The target was a GTA-gp10 family protein from Dethiosulfovibrionaceae, possibly a single domain of it: MEIKLNGKEYAVRYPINSIRLLERQLGRSVFGIFKDIETGNVSFDLMVSVIWAGIIHSNHALTVEAVSQWLEAVHNIAEVFAGCAREFSEACTSRLGVSDKESEPEKN

The starting design was a 90-residue helical minibinder: SFENLTKYEQWKIKVKNGIKLTELEKQIYLISLSFYLHQYERRYRSLERRLAAALASGGSEEEIADLRRRLRNTGRQIRETKRDIAEAKQ

This is the structural model for those sequences.
Amino acid sequence: MEIKLNGKEYAVRYPINSIRLLERQLGRSVFGIFKDIETGNVSFDLMVSVIWAGIIHSNHALTVEAVSQWLEAVHNIAEVFAGCAREFSEACTSRLGVSDKESEPEKN
Amino acid sequence: SFENLTKYEQWKIKVKNGIKLTELEKQIYLISLSFYLHQYERRYRSLERRLAAALASGGSEEEIADLRRRLRNTGRQIRETKRDIAEAKQ
Repeated sequence: MEIKLNGKEYAVRYPINSIRLLERQLGRSVFGIFKDIETGNVSFDLMVSVIWAGIIHSNHALTVEAVSQWLEAVHNIAEVFAGCAREFSEACTSRLGVSDKESEPEKN
Repeated sequence: SFENLTKYEQWKIKVKNGIKLTELEKQIYLISLSFYLHQYERRYRSLERRLAAALASGGSEEEIADLRRRLRNTGRQIRETKRDIAEAKQ
């Protein structure tokens, strides 16, 4: 998928290095980031950082601060984040292979 | 108790009881629901591929029954999550 920031289109992707940079930026593991999204514990820091990590692959000079400033002009930051969060989830799940485990077995 | 539930769980209970969320709460709740829906849909597709492979290769009856049970569970989770999204948007 693509997002438009500062008049420019960015492909949203999460290669392993972008996930690693996201973890370093937030000081938390990818599992903690997943849990925060699942539980509704979503902050501006989380939203901006996930969006930034989704586009850093195209320009490694991008900063979280620049993305923050560009998001000031966006009508619905939560909608941009939701799209990035779906791409983030797909990238992590496909690489980790963890989402297929059911927490609740079916009743006999 | 209600206070010990996650924000997501609290918001779900409020919506199901007709209690309004603030616009910010609603947007974050929809993000969490969309996040769960994506995970369930991905799991469902993975299970479908595994079932097709097991059927094509002559997999055991036990393996096939387990995959079908997991598909039913995941399908229910998808339907429930889609319903929750629709309710939250009202």

The site included a largely nonpolar patch formed by target F34, I37, A78, F81 and A85, bordered by E38, T39 and the G40 loop. Target R86, S89, E90 and D100 offered polar partners. The binder laid its second helix across this surface, while its first helix met target T39 and G40. All structures and outcomes described here are unverified predictions from a structural model.

Trial 1, H38Y/R42Q/R72K, was expected to reduce affinity greatly. Binder H38 had hydrogen-bonded to target E90 and the R86 backbone, R42 had formed a salt bridge with E90, and R72 had no lasting contact. The variant could not be placed reliably on the target. Neutral glutamine cannot form a salt bridge, which may have contributed, although no edit was isolated.

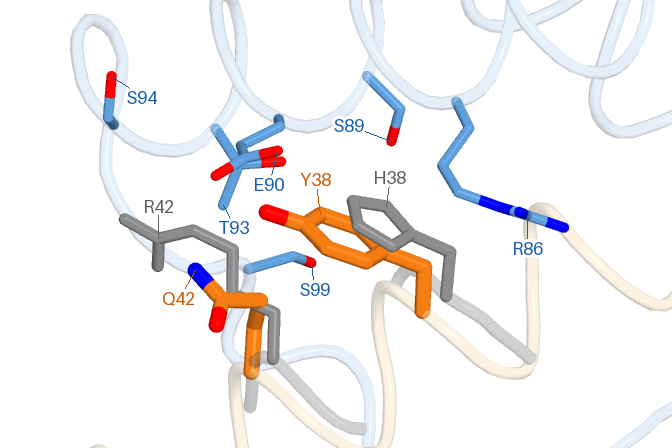
H38Y and R42Q near target R86, S89 and E90, with old side chains gray, new ones orange and target residues blue. The close-ups each come from a single predicted structure, whose polar contacts are dashed; some don't hold up in repeat predictions, and the text doesn't count them.

In trial 2, Y36R/H38Y was expected to enhance affinity, and it became the running best. Binder R36 packed against target E38, as tyrosine had, and added a hydrogen bond to its backbone. A long, positive side chain plausibly suits this acidic spot. Y38 kept the hydrogen bond to target E90, so tyrosine alone was unlikely to explain trial 1. Binder S32 also gained a bond to the target G40 backbone, and R50 a salt bridge with D100.

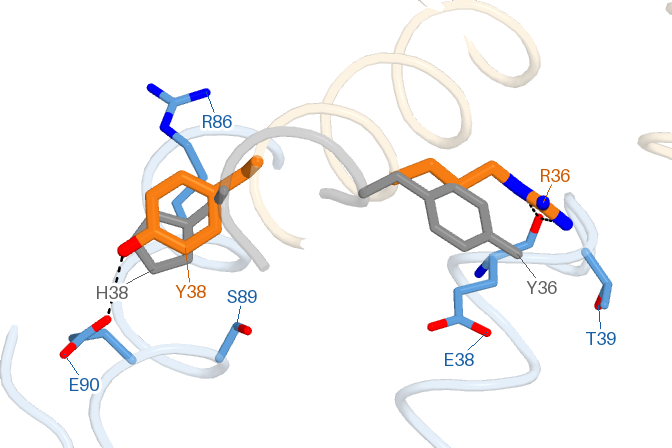
Y36R and H38Y beside target E38, R86 and E90.

Trial 3, R50K/R70K, left predicted affinity about the same. On the binder's second helix, K50 preserved the salt bridge with target D100, suggesting that either positive side chain would serve. On the third, K70 gave up a bridge with target E102 at no apparent cost. The running best was retained.

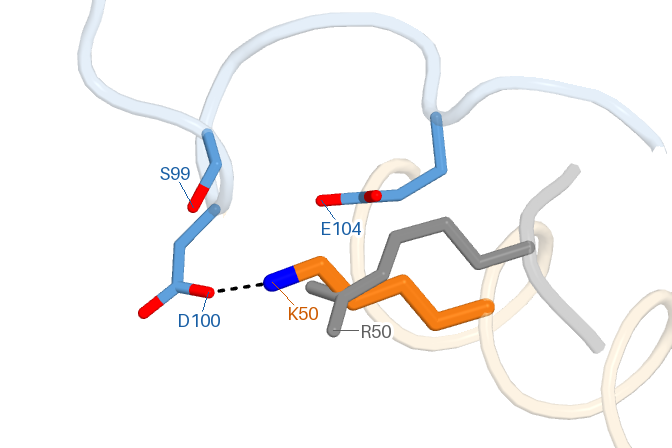
R50K near target D100.

The single edit of trial 4, S32L, was expected to reduce affinity sharply. Binder S32 had hydrogen-bonded to the backbone of target I37 and G40, whereas the leucine variant had no dependable docking position. Leucine lacks a hydroxyl and is considerably bulkier, so it probably both removed those bonds and crowded the target backbone.

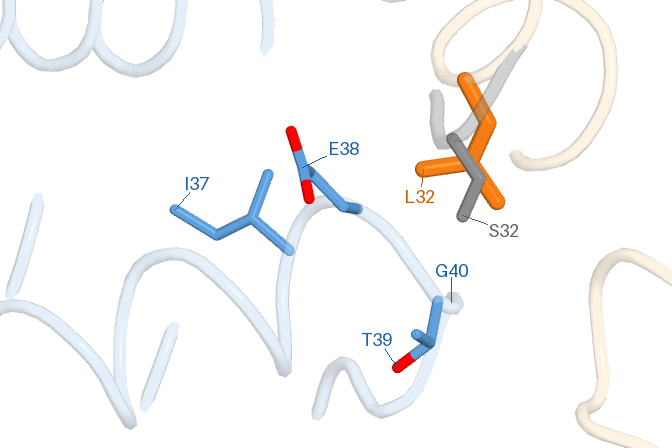
S32L beside target I37 and G40.

For F35I/R43K/R70G, in trial 5, a large reduction in affinity was expected. Binder F35 had spanned target F34, I37, E38, A85 and S89, but isoleucine reached only F34 and I37. K43 merely grazed the target, and G70 lost the bridge to target E102, as K70 had done harmlessly. The shrunken packing at position 35 was a likely cause, though glycine can also destabilize a helix.

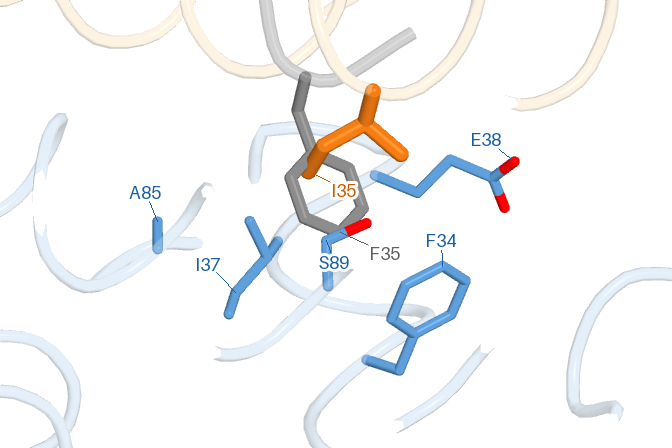
F35I among target F34, I37, A85 and S89.

Trial 6 introduced I28F/R50E and was expected to reduce affinity. Binder I28 had rested on target G40 and V42, while the larger phenylalanine left G40 for V42 and M47. E50 lost the salt bridge with target D100 and put a negative charge in place of its partner. Either altered packing or charge repulsion could have been responsible.

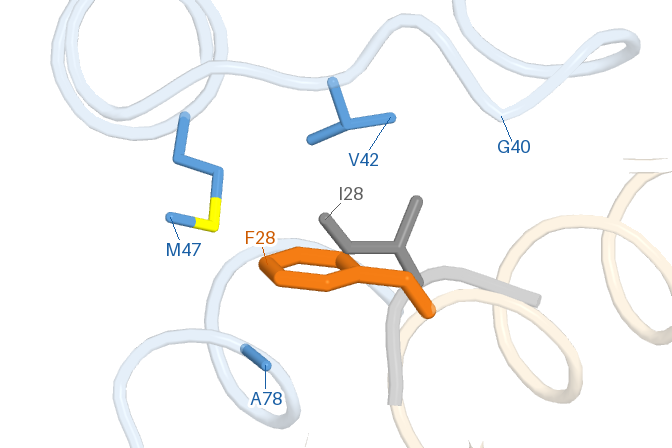
I28F near target G40, V42 and M47.

With S46N, in trial 7, expected affinity was essentially unchanged. Asparagine kept the serine's hydrogen bond to target D100 and added packing against it, while binder R50 lost its bridge to the same residue. The changes may have offset each other, and the edit was not kept.

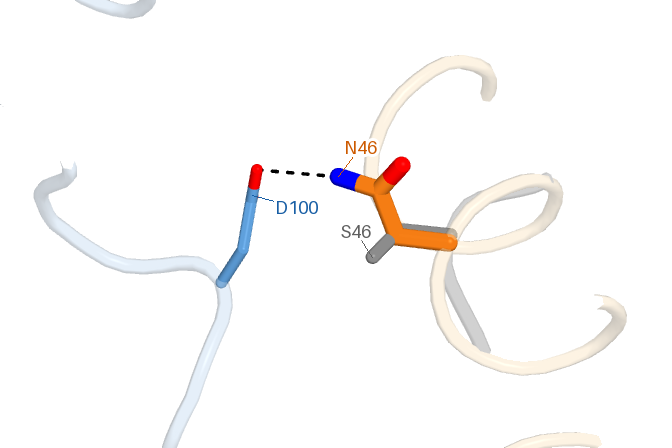
S46N beside target D100.

Trial 8, I31V/Y38H/L47F, was expected to enhance affinity and supplied the new running best. Binder V31 still packed on target A78 and F81 despite its smaller size. The restored H38 touched target R86 and hydrogen-bonded to E90, much as tyrosine had. F47 reached target D100, which leucine had not, and binder S34 regained a hydrogen bond to R86 that had disappeared in trial 2. The gain could not be assigned to any one edit.

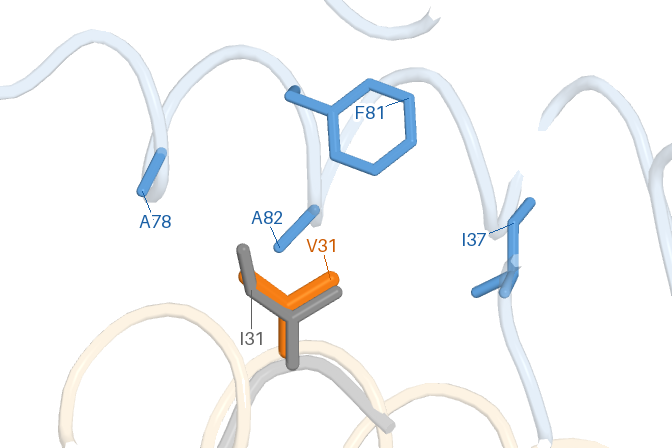
I31V against target A78, F81 and A82.

In trial 9, F35I/R36I was expected to reduce affinity substantially. Binder I35 lost contact with target E38, and I36 only brushed that residue, without arginine's hydrogen bond to its backbone. The binder shifted, pulling V31 off target A78 and H38 off R86. Shorter, branched side chains apparently held this part of the target less securely.

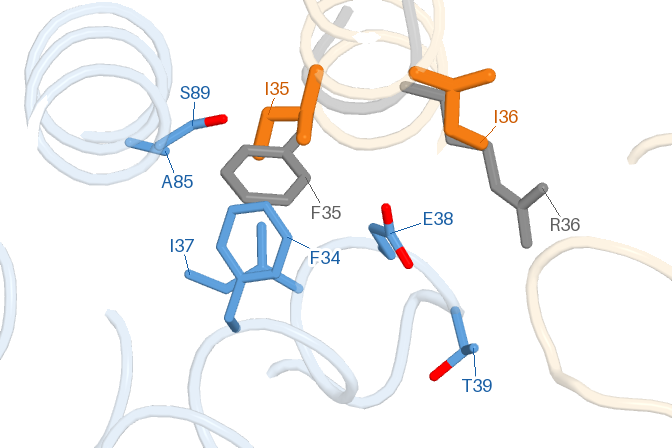
F35I and R36I near target F34, I37 and E38.

R69Q, in trial 10, made little difference to predicted affinity and was set aside. It removed a salt bridge between the binder's third helix and target E102, and binder F47 also left D100. These contacts with the target's acidic tail seemed dispensable.

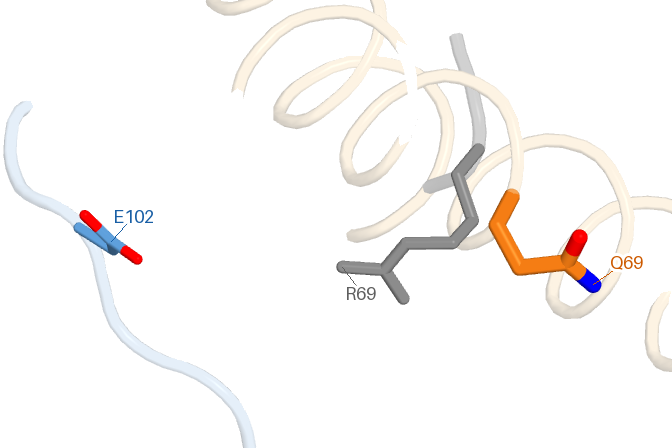
R69Q near target E102.

Trial 11 combined K7S/V31W, for which a steep reduction in affinity was expected. Binder K7 had packed on target G40, and V31 on A78 and F81, but the variant yielded no convincing complex. Tryptophan was probably too large for a space that had accommodated valine and isoleucine, although K7S may have shared the blame.

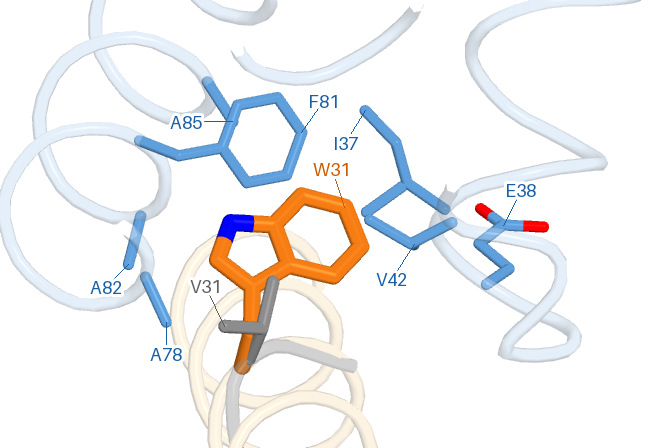
V31W, laid onto the earlier design's pose, among target I37, A78, F81 and A82.

Trial 12, L24D, was expected to enhance affinity, and the edit joined the running best. Neither leucine nor aspartate at this binder position touched the target consistently, and binder F47 lost its packing on target D100, so the contacts did not explain the gain. Aspartate is often favorable near the start of a helix and might have steadied the binder's second one.

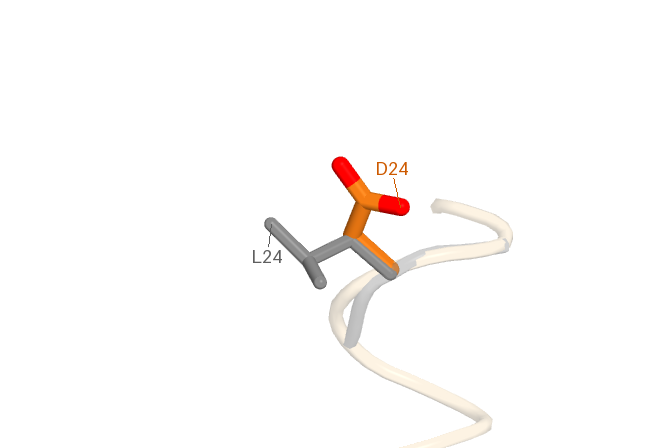
L24D, with no target residue close enough to be drawn.

The H38W/F47W/N73R variant of trial 13 was expected to reduce affinity. Binder W38 packed on target R86, S89 and E90 but lost the hydrogen bond to E90 that both histidine and tyrosine had made. W47 scarcely reached target D100, and R73 exchanged a hydrogen bond with E106 for a salt bridge with E102. Extra bulk may have been a poor substitute for the polar contact at position 38.

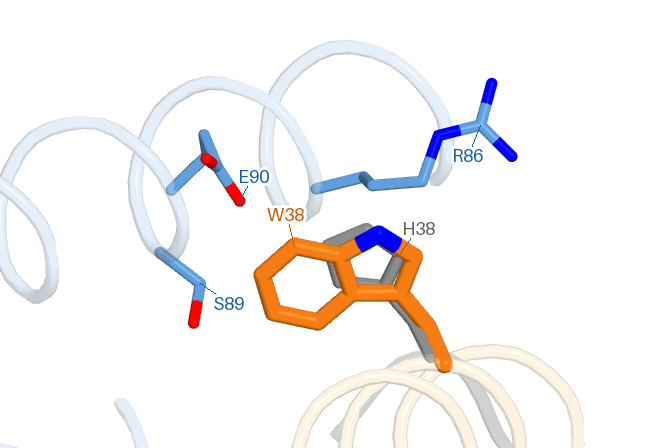
H38W beside target R86, S89 and E90.

In trial 14, F35V/Y40R/N73H was expected to reduce affinity by a wide margin. Binder V35 retained target F34, I37 and A85 but lost E38 and S89, and V31 slipped off A78. R40 gained a salt bridge with target E102, while H73 left E106 to bond with the E102 backbone. These new tail contacts apparently could not compensate for a smaller side chain at position 35.

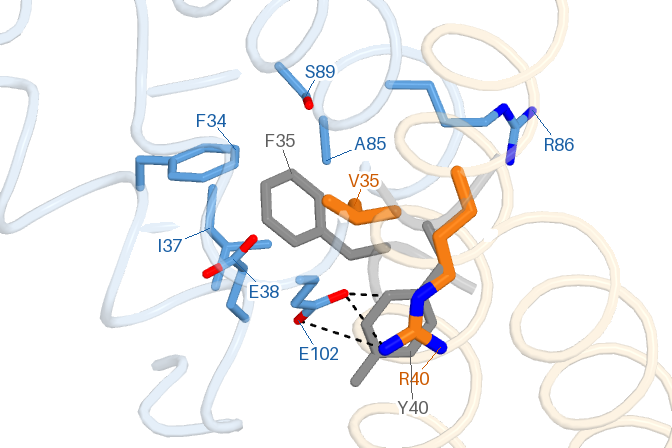
F35V and Y40R with target F34, I37, A85 and E102.

Trial 15, Y8F, was predicted to be neutral and was not carried forward. On the binder's first helix, F8 kept both the packing on target T39 and the hydrogen bond between their backbones. Neither interaction needed the tyrosine hydroxyl.

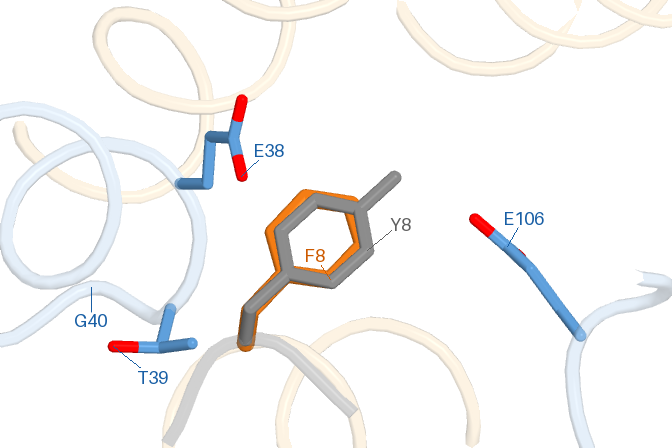
Y8F beside target T39 and G40.

R76Y, in trial 16, had no appreciable effect on expected affinity. Neither side chain at this position on the binder's third helix engaged the target steadily, so exchanging a charge for a ring offered little. Arginine stayed.

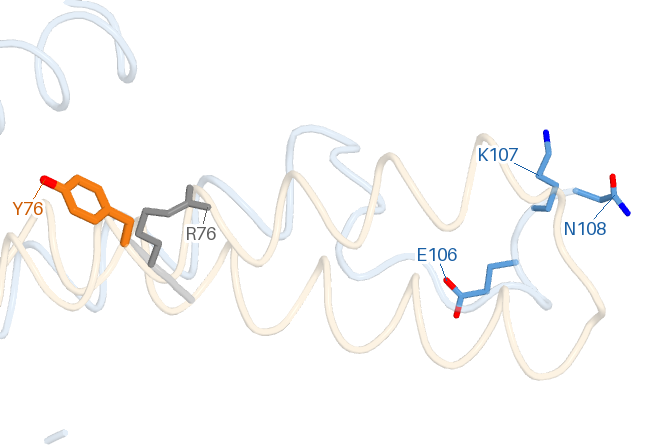
R76Y near target E106, K107 and N108.

In trial 17, E80M left predicted affinity roughly level, and the running best stood. Binder E80, also on the third helix, had no persistent target partner, and the nonpolar methionine found none.

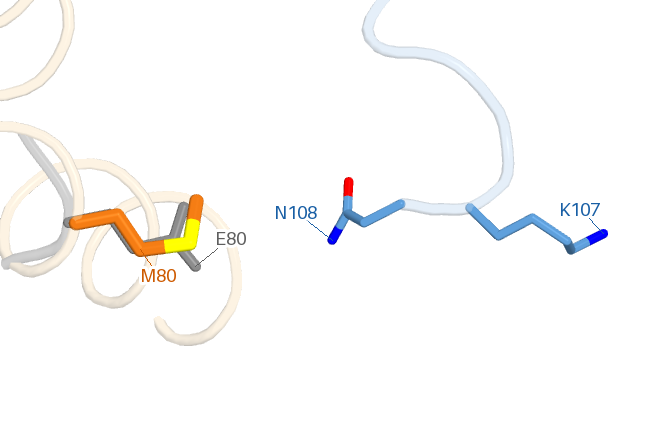
E80M near target K107 and N108.

Trial 18, W11Y/I28M/Y40L, was expected to reduce affinity. Binder W11 and I28 had both packed on target G40, but Y11 lost its contact and M28 kept only V42. Binder position 40 remained clear of the target, while V31 lost A82. Glycine leaves its backbone accessible to close packing, and uncovering it may have been costly here, as in trial 6.

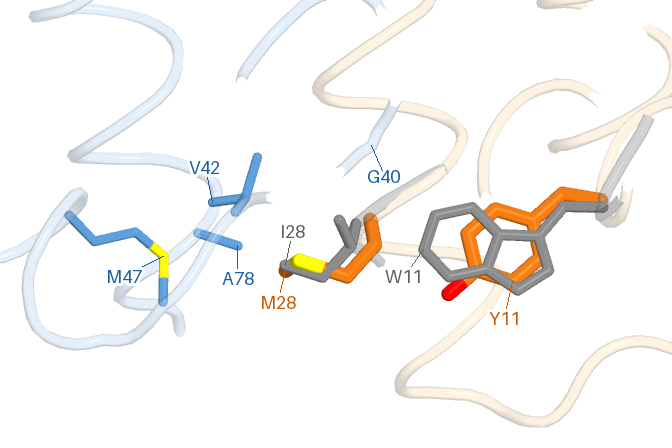
W11Y and I28M near target G40 and V42.

For E80L, in trial 19, expected affinity stayed about the same, and the edit was not adopted. Like glutamate and methionine, leucine made no sustained contact with the target, suggesting that this binder position mattered little.

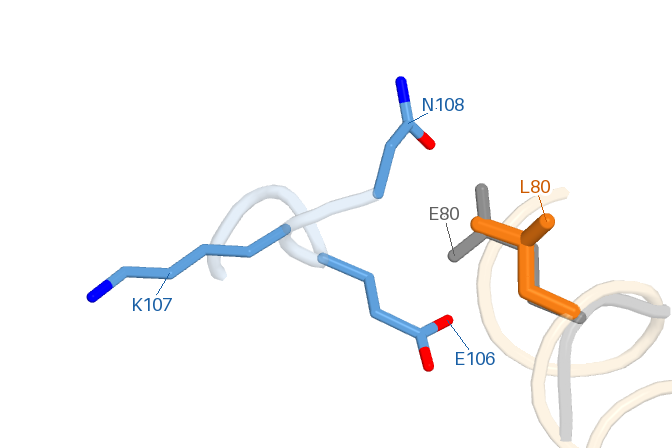
E80L near target E106, K107 and N108.

The best design overall came from trial 12 and carried L24D/I31V/Y36R/L47F, with position 38 back at histidine. Its interface was modelled with confidence, and the edits together were expected to enhance affinity greatly over the start.

Its sequence was: SFENLTKYEQWKIKVKNGIKLTEDEKQIYLVSLSFRLHQYERRYRSFERRLAAALASGGSEEEIADLRRRLRNTGRQIRETKRDIAEAKQ

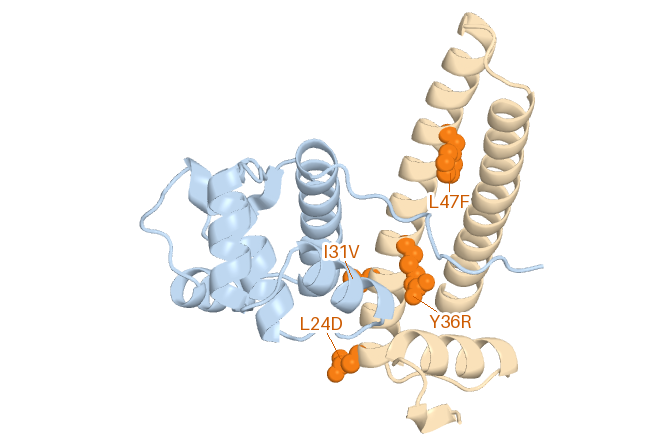
The final complex, with the target pale blue, the binder pale orange and side chains that differ from the start as orange spheres.

The predictions favored an interface carried by the binder's second helix. At its center they favored phenylalanine at 35, spanning target F34 to S89, a compact aliphatic residue at 31 against target A78 and F81, and a small hydrogen-bonding serine at 32 against the target backbone. Around these they favored arginine at 36 beside target E38, histidine or tyrosine at 38 to bond with E90, and binder W11 and I28 covering target G40. Binder R42 was worth retaining near the target's acidic residues, and aspartate at 24 helped without direct contact.

The clearest change to avoid was leucine at 32. Variants with smaller branched residues at 35, tryptophan at 31 or 38, or glutamate at 50 were also predicted to bind less well, though each carried other edits. Single edits along the binder's third helix, near the target's tail, offered little.